The target is a lipocalin-like domain-containing protein from Hyphomicrobiales bacteria, and the sequence used here may be just one domain of it.

Target sequence: MTDSLTGVWHGTYVQPQVGMVTFLATLIESGGALGGNVTEPCIMRDCPLRTHNASIAGHRSGSAVSFVKRYEPSGCGYDTVFYEGLVNAEVTEIDGRWRLPGTTLSGTFLMVRSTKTAEAIATEKRAKESAR

The starting design, a 93-residue minibinder: SLEELIERAKEAIKAFLNEDFDKAIEIIEELLKKYPEEELIKLANFKAAIKEIKEAGSPRFIEKLKEKMRIGLFGGLTVAGVEIDFENFEESQ

Co-folded model of the target and the binder:
Amino acid sequence: MTDSLTGVWHGTYVQPQVGMVTFLATLIESGGALGGNVTEPCIMRDCPLRTHNASIAGHRSGSAVSFVKRYEPSGCGYDTVFYEGLVNAEVTEIDGRWRLPGTTLSGTFLMVRSTKTAEAIATEKRAKESAR
Amino acid sequence: SLEELIERAKEAIKAFLNEDFDKAIEIIEELLKKYPEEELIKLANFKAAIKEIKEAGSPRFIEKLKEKMRIGLFGGLTVAGVEIDFENFEESQ
């Protein structure tokens, strides 16, 4: 549904210690509940993984969204990140801020709805992971 | 010299903002050969982001990202301890 957040989203966030990071999210919205997953490149040179995977859980109320991103254990990333943002009227953009709980570290993020299908993007990711 | 490093990094940022992703990547790779990655960690991550944007970024995503960079979304890029603000790269028309 184009009025819901369900779909594939390209995003970026800025983290003061590492800079700009891009990511791909698949969101599912049902009854105000928000779920999904995120894949982003491993940006640490000593990280054994090529990508990080994370789950999303949260909610939407009108234009406001609030969710938690929880990374899968890897030994080279953050565990939990809180996100809060605003959805534009067309439901094609989410713009907001992230923060690490228990710290003063925070930053901004942007998500824009992708024109690619979730299936096409998942196929590309599997191909990249197989080629490693 | 440090001055040359900073000017070259600015050229990479300008190339990205003009959507010349290959040029931006090439400049960053050149710089990363000259210096330890620890001193240029944000630049290395910027290169990785540019590669992803080149491969999978839609025109809408790229335009909104550049808009956020222009209003200071990223603050800047730190190169060898020197901060280069993205806001300062807005083309004055």

The site lies mostly on the target's strands, where hydrophobic Met20, Leu110 and Val112 mix with polar His10 and Thr12 and acidic Glu93 and Asp95. Target loops add Pro16, Arg45, Ser114 and Thr115. The binder meets this surface mainly with helices 3 and 4.

Every structure and effect on binding here is computed, not measured. Each variant is made from the best design so far and compared with it, and mutations are always in the binder.

## Variant 1: Position 61

What does Phe61→Ser do in helix 4?

Result: The variant ranks far lower. The phenylalanine ring lies across target His10, Gly11, Thr12 and Val112, and with serine the binder cannot be placed reliably. Glycine has no side chain, so it probably leaves a hollow that a ring can fill and a small hydroxyl cannot.

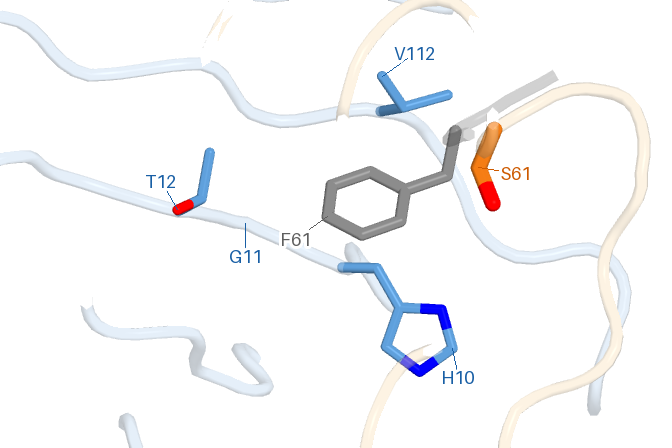
Phe61→Ser overlaid on the earlier pose, with the old side chain in gray, the new one in orange and target His10, Gly11, Thr12 and Val112 in blue. The close-ups each come from a single predicted structure, whose polar contacts are dashed; the description keeps to bonds found in a majority of the models.

## Variant 2: Positions 38 and 52

How does Glu38→Asp + Glu52→Lys fare in helix 3?

Result: The pair is predicted to diminish binding. Asp38 forms a salt bridge with target Arg45, which Glu38 only rests against, while Lys52 nearly loses the glutamate's contact with target Thr22. That loss or the charge reversal may outweigh the new bridge, but neither mutation is tested alone.

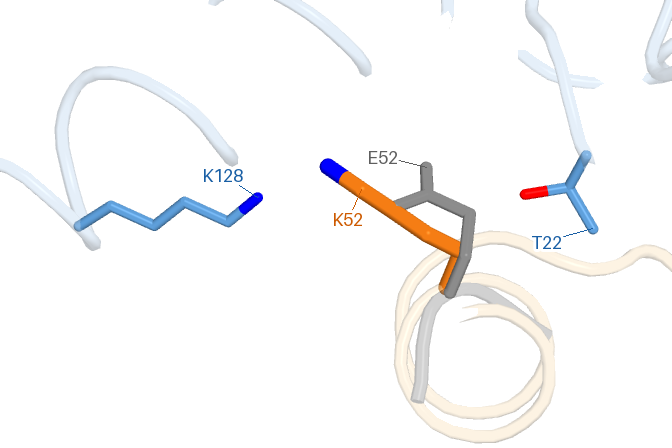
Glu52→Lys with target Thr22 and Lys128.

## Variant 3: Position 65

What follows from Leu65→Pro in helix 4?

Result: Predicted binding falls steeply. Leu65 sits against target Thr12 and Met20, and the proline variant has no dependable bound arrangement. Proline offers less hydrophobic reach and cannot donate a backbone hydrogen bond, so it may disturb both the contact and the helix.

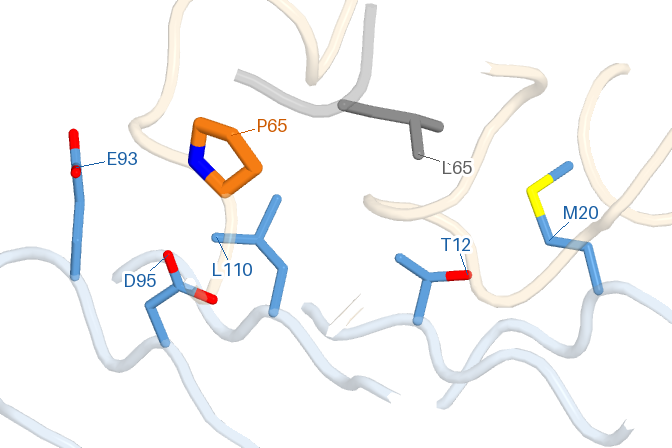
Leu65→Pro overlaid on the earlier pose, near target Thr12, Met20 and Leu110.

## Variant 4: Position 64

One residue earlier, what is the effect of Lys64→His?

Result: It ranks much lower. Lysine lays its carbon chain along target Leu110 and Val112 and ends in a salt bridge to target Glu93. Histidine, shorter and mostly uncharged, probably cannot do both jobs, and the binder's placement becomes uncertain.

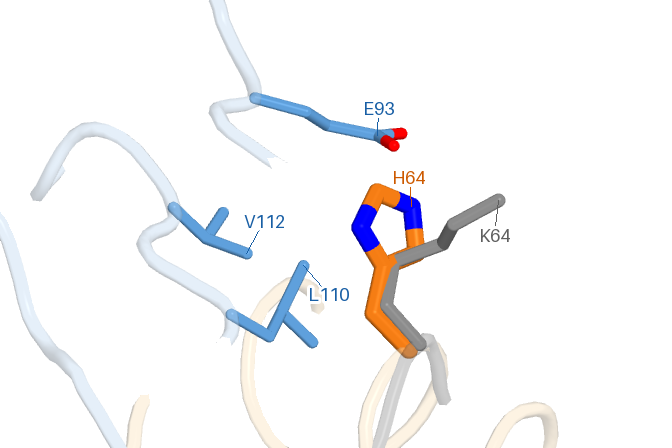
Lys64→His with target Glu93, Leu110 and Val112.

## Variant 5: Positions 38 and 42

Back in helix 3, what does Glu38→Val + Lys42→Arg do?

Result: The ranking is about the same. Val38 gives up the contact with target Arg45. Arg42 keeps the lysine's hydrogen bond to the backbone of target Pro16 and adds one to that of Gln17, while binder Phe86 meets target Met20. These changes may cancel or each matter little, and the pair is not kept.

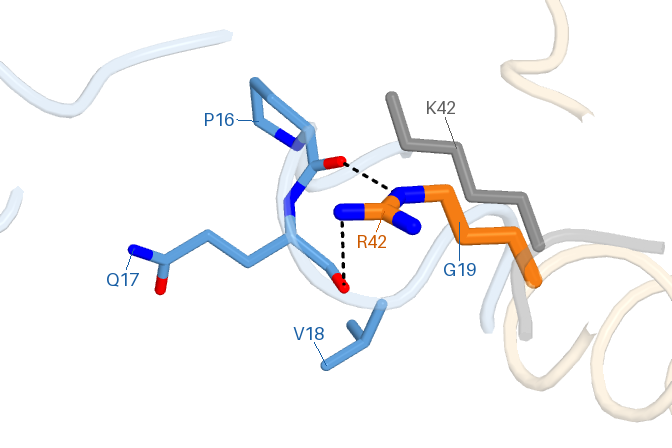
Lys42→Arg beside target Pro16, Gln17, Val18 and Gly19.

## Variant 6: Position 73

How does the loop mutation Leu73→Asn compare?

Result: Predicted binding is essentially unchanged, and leucine stays. Both residues hydrogen-bond to target Thr108 through their own backbone, which may explain why this swap of side chains makes so little difference.

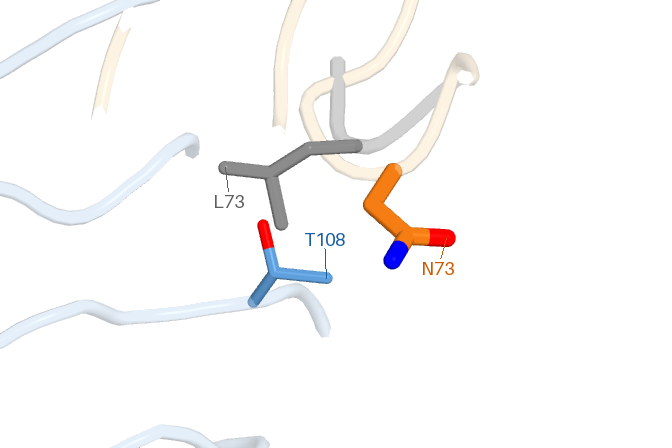
Leu73→Asn next to target Thr108.

## Variant 7: Position 45

What happens with Asn45→Leu in helix 3?

Result: It is predicted to diminish binding sharply. Asn45 hydrogen-bonds to the backbone of target Val18 and touches target Ile43. Leucine is similar in size, yet gives no trustworthy complex, suggesting that the amide's hydrogen bond is what counts.

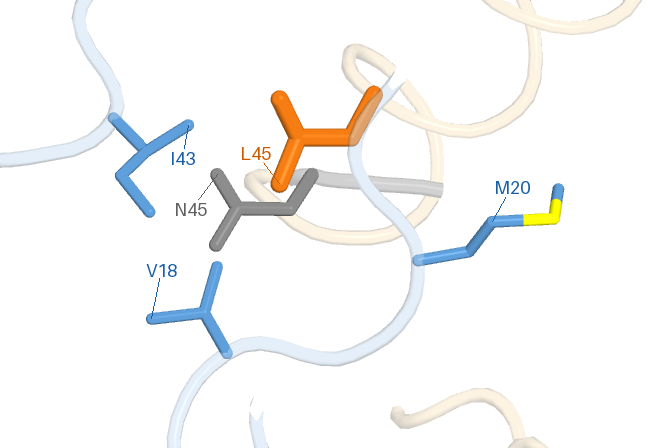
Asn45→Leu with target Val18, Met20 and Ile43.

## Variant 8: Position 58

What about Ser58→Asp, in the loop between helices 3 and 4?

Result: This variant ranks far higher and becomes the best design so far. Serine has no lasting contact with the target. Aspartate settles against target His10 and hydrogen-bonds to Ser114 and to both the side chain and backbone of Thr115. Its carboxylate, a good hydrogen-bond acceptor, seems well matched to this cluster of donors.

Nearby, binder Arg60 trades its bonds to target Thr92 and Glu93 for a hydrogen bond to the backbone of target Arg113. Binder Leu73 loses its bond to target Thr108.

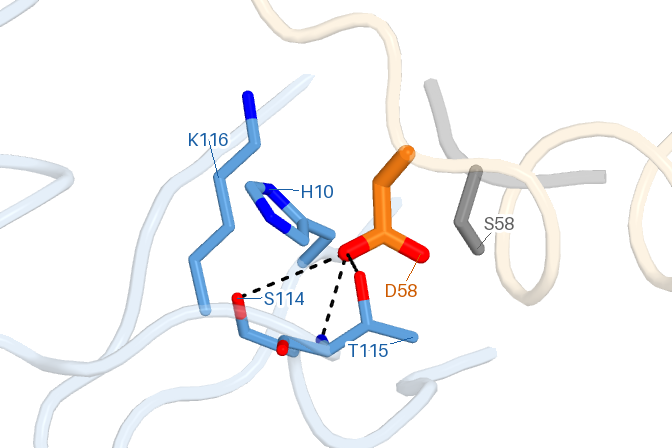
Ser58→Asp with target His10, Ser114, Thr115 and Lys116.

## Variant 9: Position 55

With Asp58 in place, what does Glu55→Asp do in helix 3?

Result: It ranks about level and is not carried forward. The glutamate's salt bridge to target Lys128 gives way to a hydrogen bond from the binder's backbone to the same lysine, apparently an even trade.

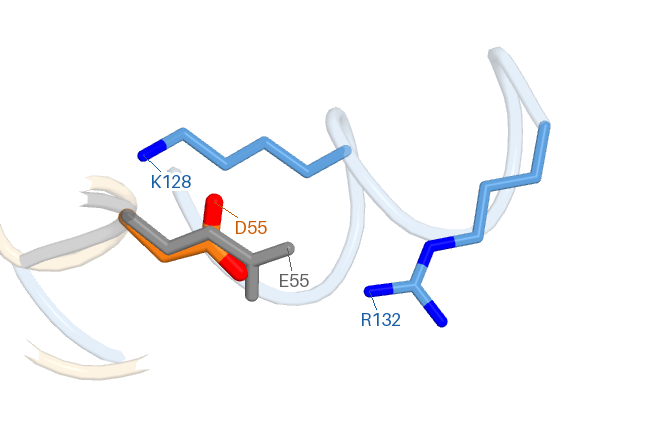
Glu55→Asp with target Lys128 and Arg132.

## Variant 10: Position 42

How does Lys42→Ala fare in helix 3?

Result: It is predicted to boost binding and joins Asp58 in the best design so far. Lysine lies along target Gln17, Val18 and Gly19 and bonds to the Pro16 backbone, whereas alanine hardly reaches them.

Elsewhere, binder Glu37 and Leu77 gain contacts with target Arg45 and Gly19, respectively, and binder Leu73 regains its bond to target Thr108, though binder Phe74 leaves target Met20. A small residue may let the surrounding interface settle in a way that long lysine and arginine do not.

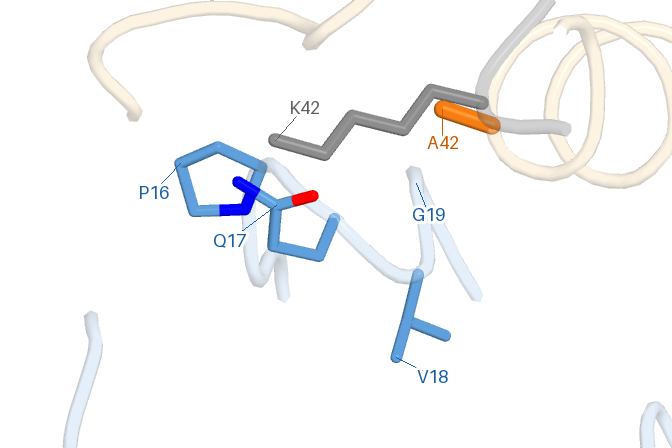
Lys42→Ala beside target Pro16, Gln17, Val18 and Gly19.

## Variant 11: Position 58

What does Asp58→His do in the loop before helix 4?

Result: The variant ranks lower, so aspartate stays. Histidine still touches target His10, but loses the hydrogen bonds that aspartate now makes to target His10, Ser114 and Thr115. It bonds to the backbone of target Arg113 instead, while binder Arg60 loses its own bond there. The ring appears to suit these donors less well than a carboxylate.

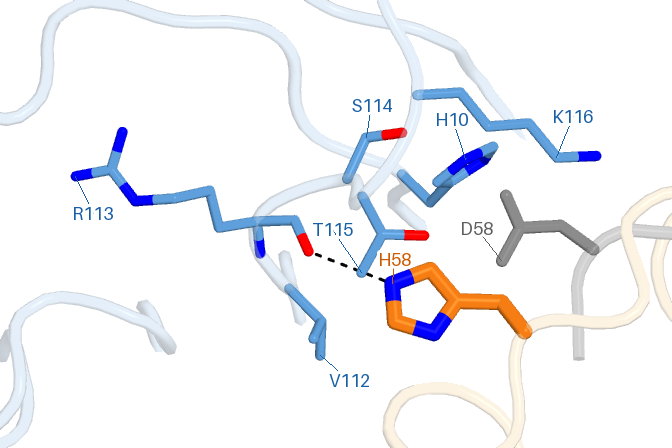
Asp58→His with target His10, Arg113, Ser114 and Thr115.

## Variant 12: Position 48

What comes of Ala48→Ile in helix 3?

Result: Predicted binding holds steady, and alanine is retained. Isoleucine reaches target Pro41, where alanine has no consistent partner, but this extra hydrophobic contact seems to add little.

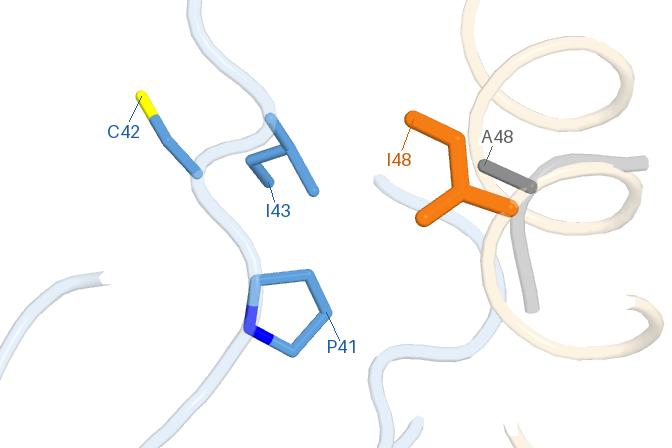
Ala48→Ile near target Pro41, Cys42 and Ile43.

## Variant 13: Positions 60 and 61

How does Arg60→Asn + Phe61→Asn compare in helix 4?

Result: The pair ranks far lower. Arg60 lies against target Thr92, Val112 and Thr115 and bonds to the Arg113 backbone, while Phe61 covers the patch around target Gly11. With two asparagines, no reliable binding mode emerges. Losing the ring could be enough, judging from Phe61→Ser, so the arginine's share is unknown.

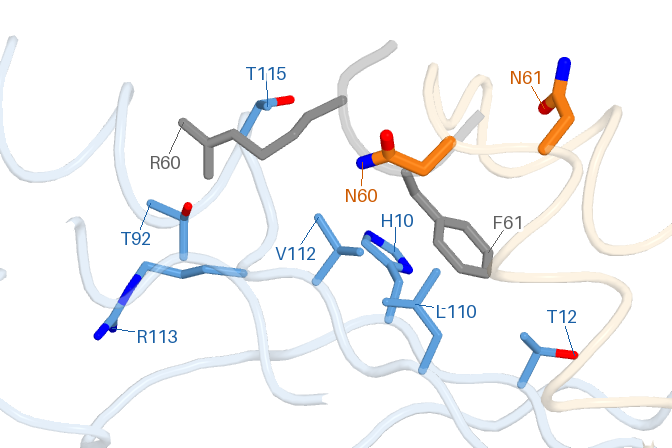
Arg60→Asn + Phe61→Asn overlaid on the earlier pose, with target His10, Thr92, Val112 and Arg113.

## Variant 14: Positions 64 and 65

A turn further along, what does Lys64→Ile + Leu65→Ser do?

Result: Predicted binding drops greatly. Ile64 meets target Thr12, Leu110 and Val112 but cannot replace the salt bridge to Glu93. Ser65 keeps the leucine's contact with target Met20 and loses Leu110.

The binder also shifts, breaking the links from its Glu37 to target Arg45 and from its Asp58 to target His10. The original pair may help hold helix 4 in register, though their contributions cannot be separated here.

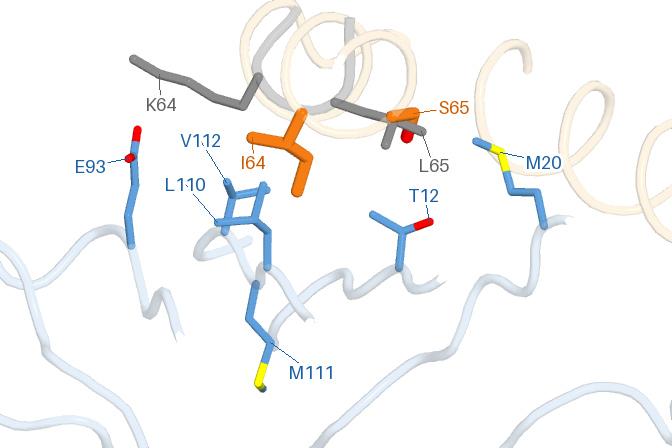
Lys64→Ile + Leu65→Ser with target Thr12, Met20, Glu93, Leu110 and Val112.

## Variant 15: Position 61

What happens when Phe61→His exchanges one ring for another in helix 4?

Result: It ranks much lower. Phenylalanine spans target His10, Gly11, Thr12 and Val112, while histidine leaves the binder without a well-defined position. Its smaller, more polar ring is probably a poor match for that patch.

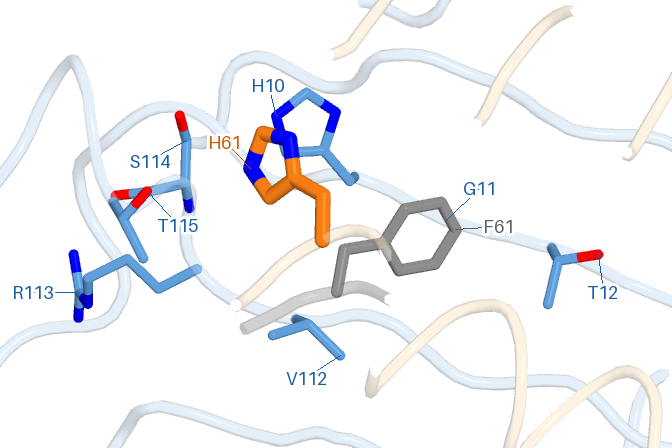
Phe61→His overlaid on the earlier pose, with target His10, Gly11, Thr12 and Val112.

## Variant 16: Positions 73 and 89

What is the effect of Leu73→Gly + Phe89→Val, in a loop and helix 5, respectively?

Result: Together they are predicted to boost binding, and both enter the best design so far. Gly73 only grazes target Thr108, and neighboring binder Phe74 takes over the leucine's backbone hydrogen bond to it. Binder Glu55 gains packing against target Lys128, and binder Lys68 moves from target Leu110 toward Asp95.

Position 89 has no persistent target contact before or after. A flexible glycine may let the loop resettle, but neither mutation can be credited alone.

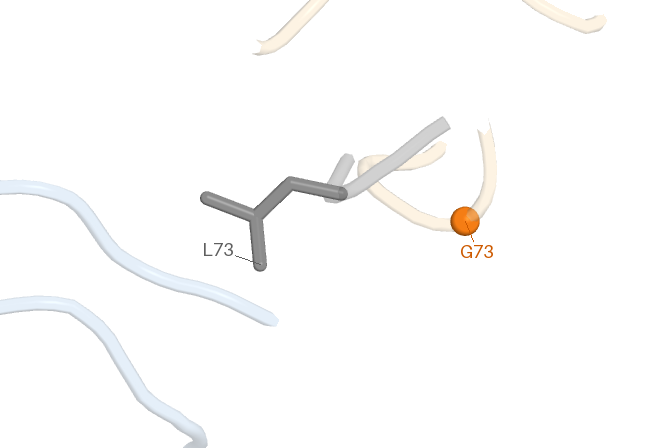
Leu73→Gly with the old binder overlaid on the new pose and no target residue close enough to draw.

## Variant 17: Position 61

With Gly73 and Val89 in place, how does Phe61→His fare?

Result: Once more, the variant ranks far lower. Phe61 still covers target His10, Gly11, Thr12 and Val112, and histidine again yields no convincing complex. The apparent preference for a hydrophobic ring holds in both backgrounds.

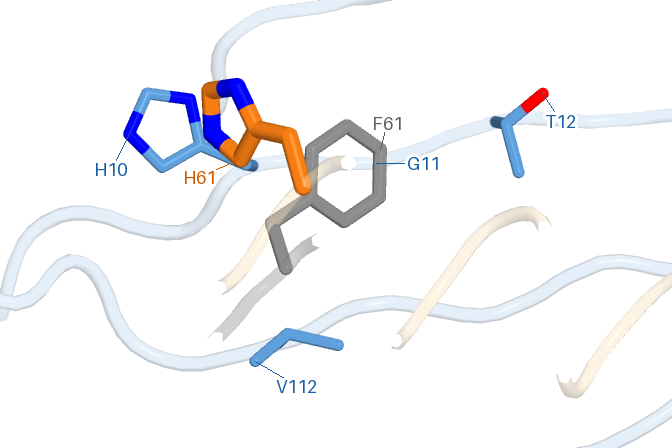
Phe61→His superimposed on the earlier pose, beside target His10, Gly11, Thr12 and Val112.

## Variant 18: Positions 60 and 65

What does Arg60→Met + Leu65→Ser do in helix 4?

Result: The pair is predicted to diminish binding greatly. Met60 keeps only target Val112 among the arginine's partners, and Ser65 scarcely reaches target Thr12, Met20 and Leu110, which leucine covers. Binder Asp58 also loses its hold on target Thr115. New packing by binder Lys64 and Lys68 apparently cannot compensate, and either mutation or both may be responsible.

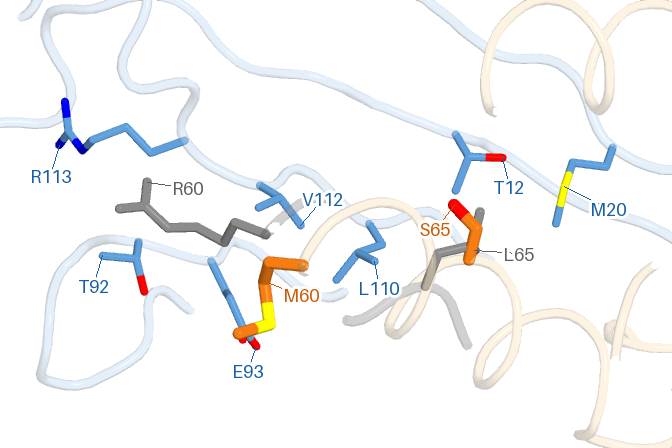
Arg60→Met + Leu65→Ser with target Thr12, Met20, Leu110, Val112 and Arg113.

## What this target wants

The best design overall is variant 16, which carries Lys42→Ala + Ser58→Asp + Leu73→Gly + Phe89→Val. It ranks far higher than the start, and its interface is predicted with confidence.

Final sequence: SLEELIERAKEAIKAFLNEDFDKAIEIIEELLKKYPEEELIALANFKAAIKEIKEAGDPRFIEKLKEKMRIGGFGGLTVAGVEIDFENVEESQ

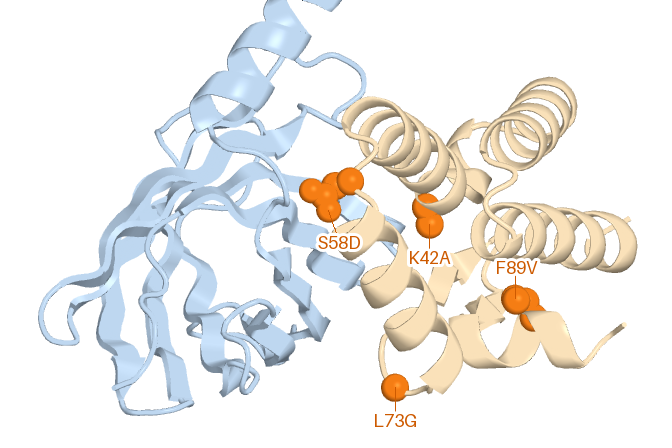
The final complex, with the target in pale blue, the binder in pale orange and side chains that differ from the start as orange spheres.

The predictions favor a hydrophobic center on binder helix 4: phenylalanine at 61 over target Gly11 and Val112, and leucine at 65 against target Thr12, Met20 and Leu110. Around it, they favor polar side chains with specific partners. Binder Lys64 pairs with target Glu93, binder Asn45 bonds to the backbone of target Val18, and binder Asp58, the largest gain, engages target His10 and Thr115. Binder Arg60 looks worth keeping, although it is never changed alone.

Elsewhere on the binder, the predictions prefer a small alanine at 42, and glycine at 73 together with valine at 89, while extra bulk at 48 makes little difference. They argue against smaller or polar residues at 61, proline and probably serine at 65, histidine at 58 or 64, and leucine in place of the hydrogen-bonding amide at 45.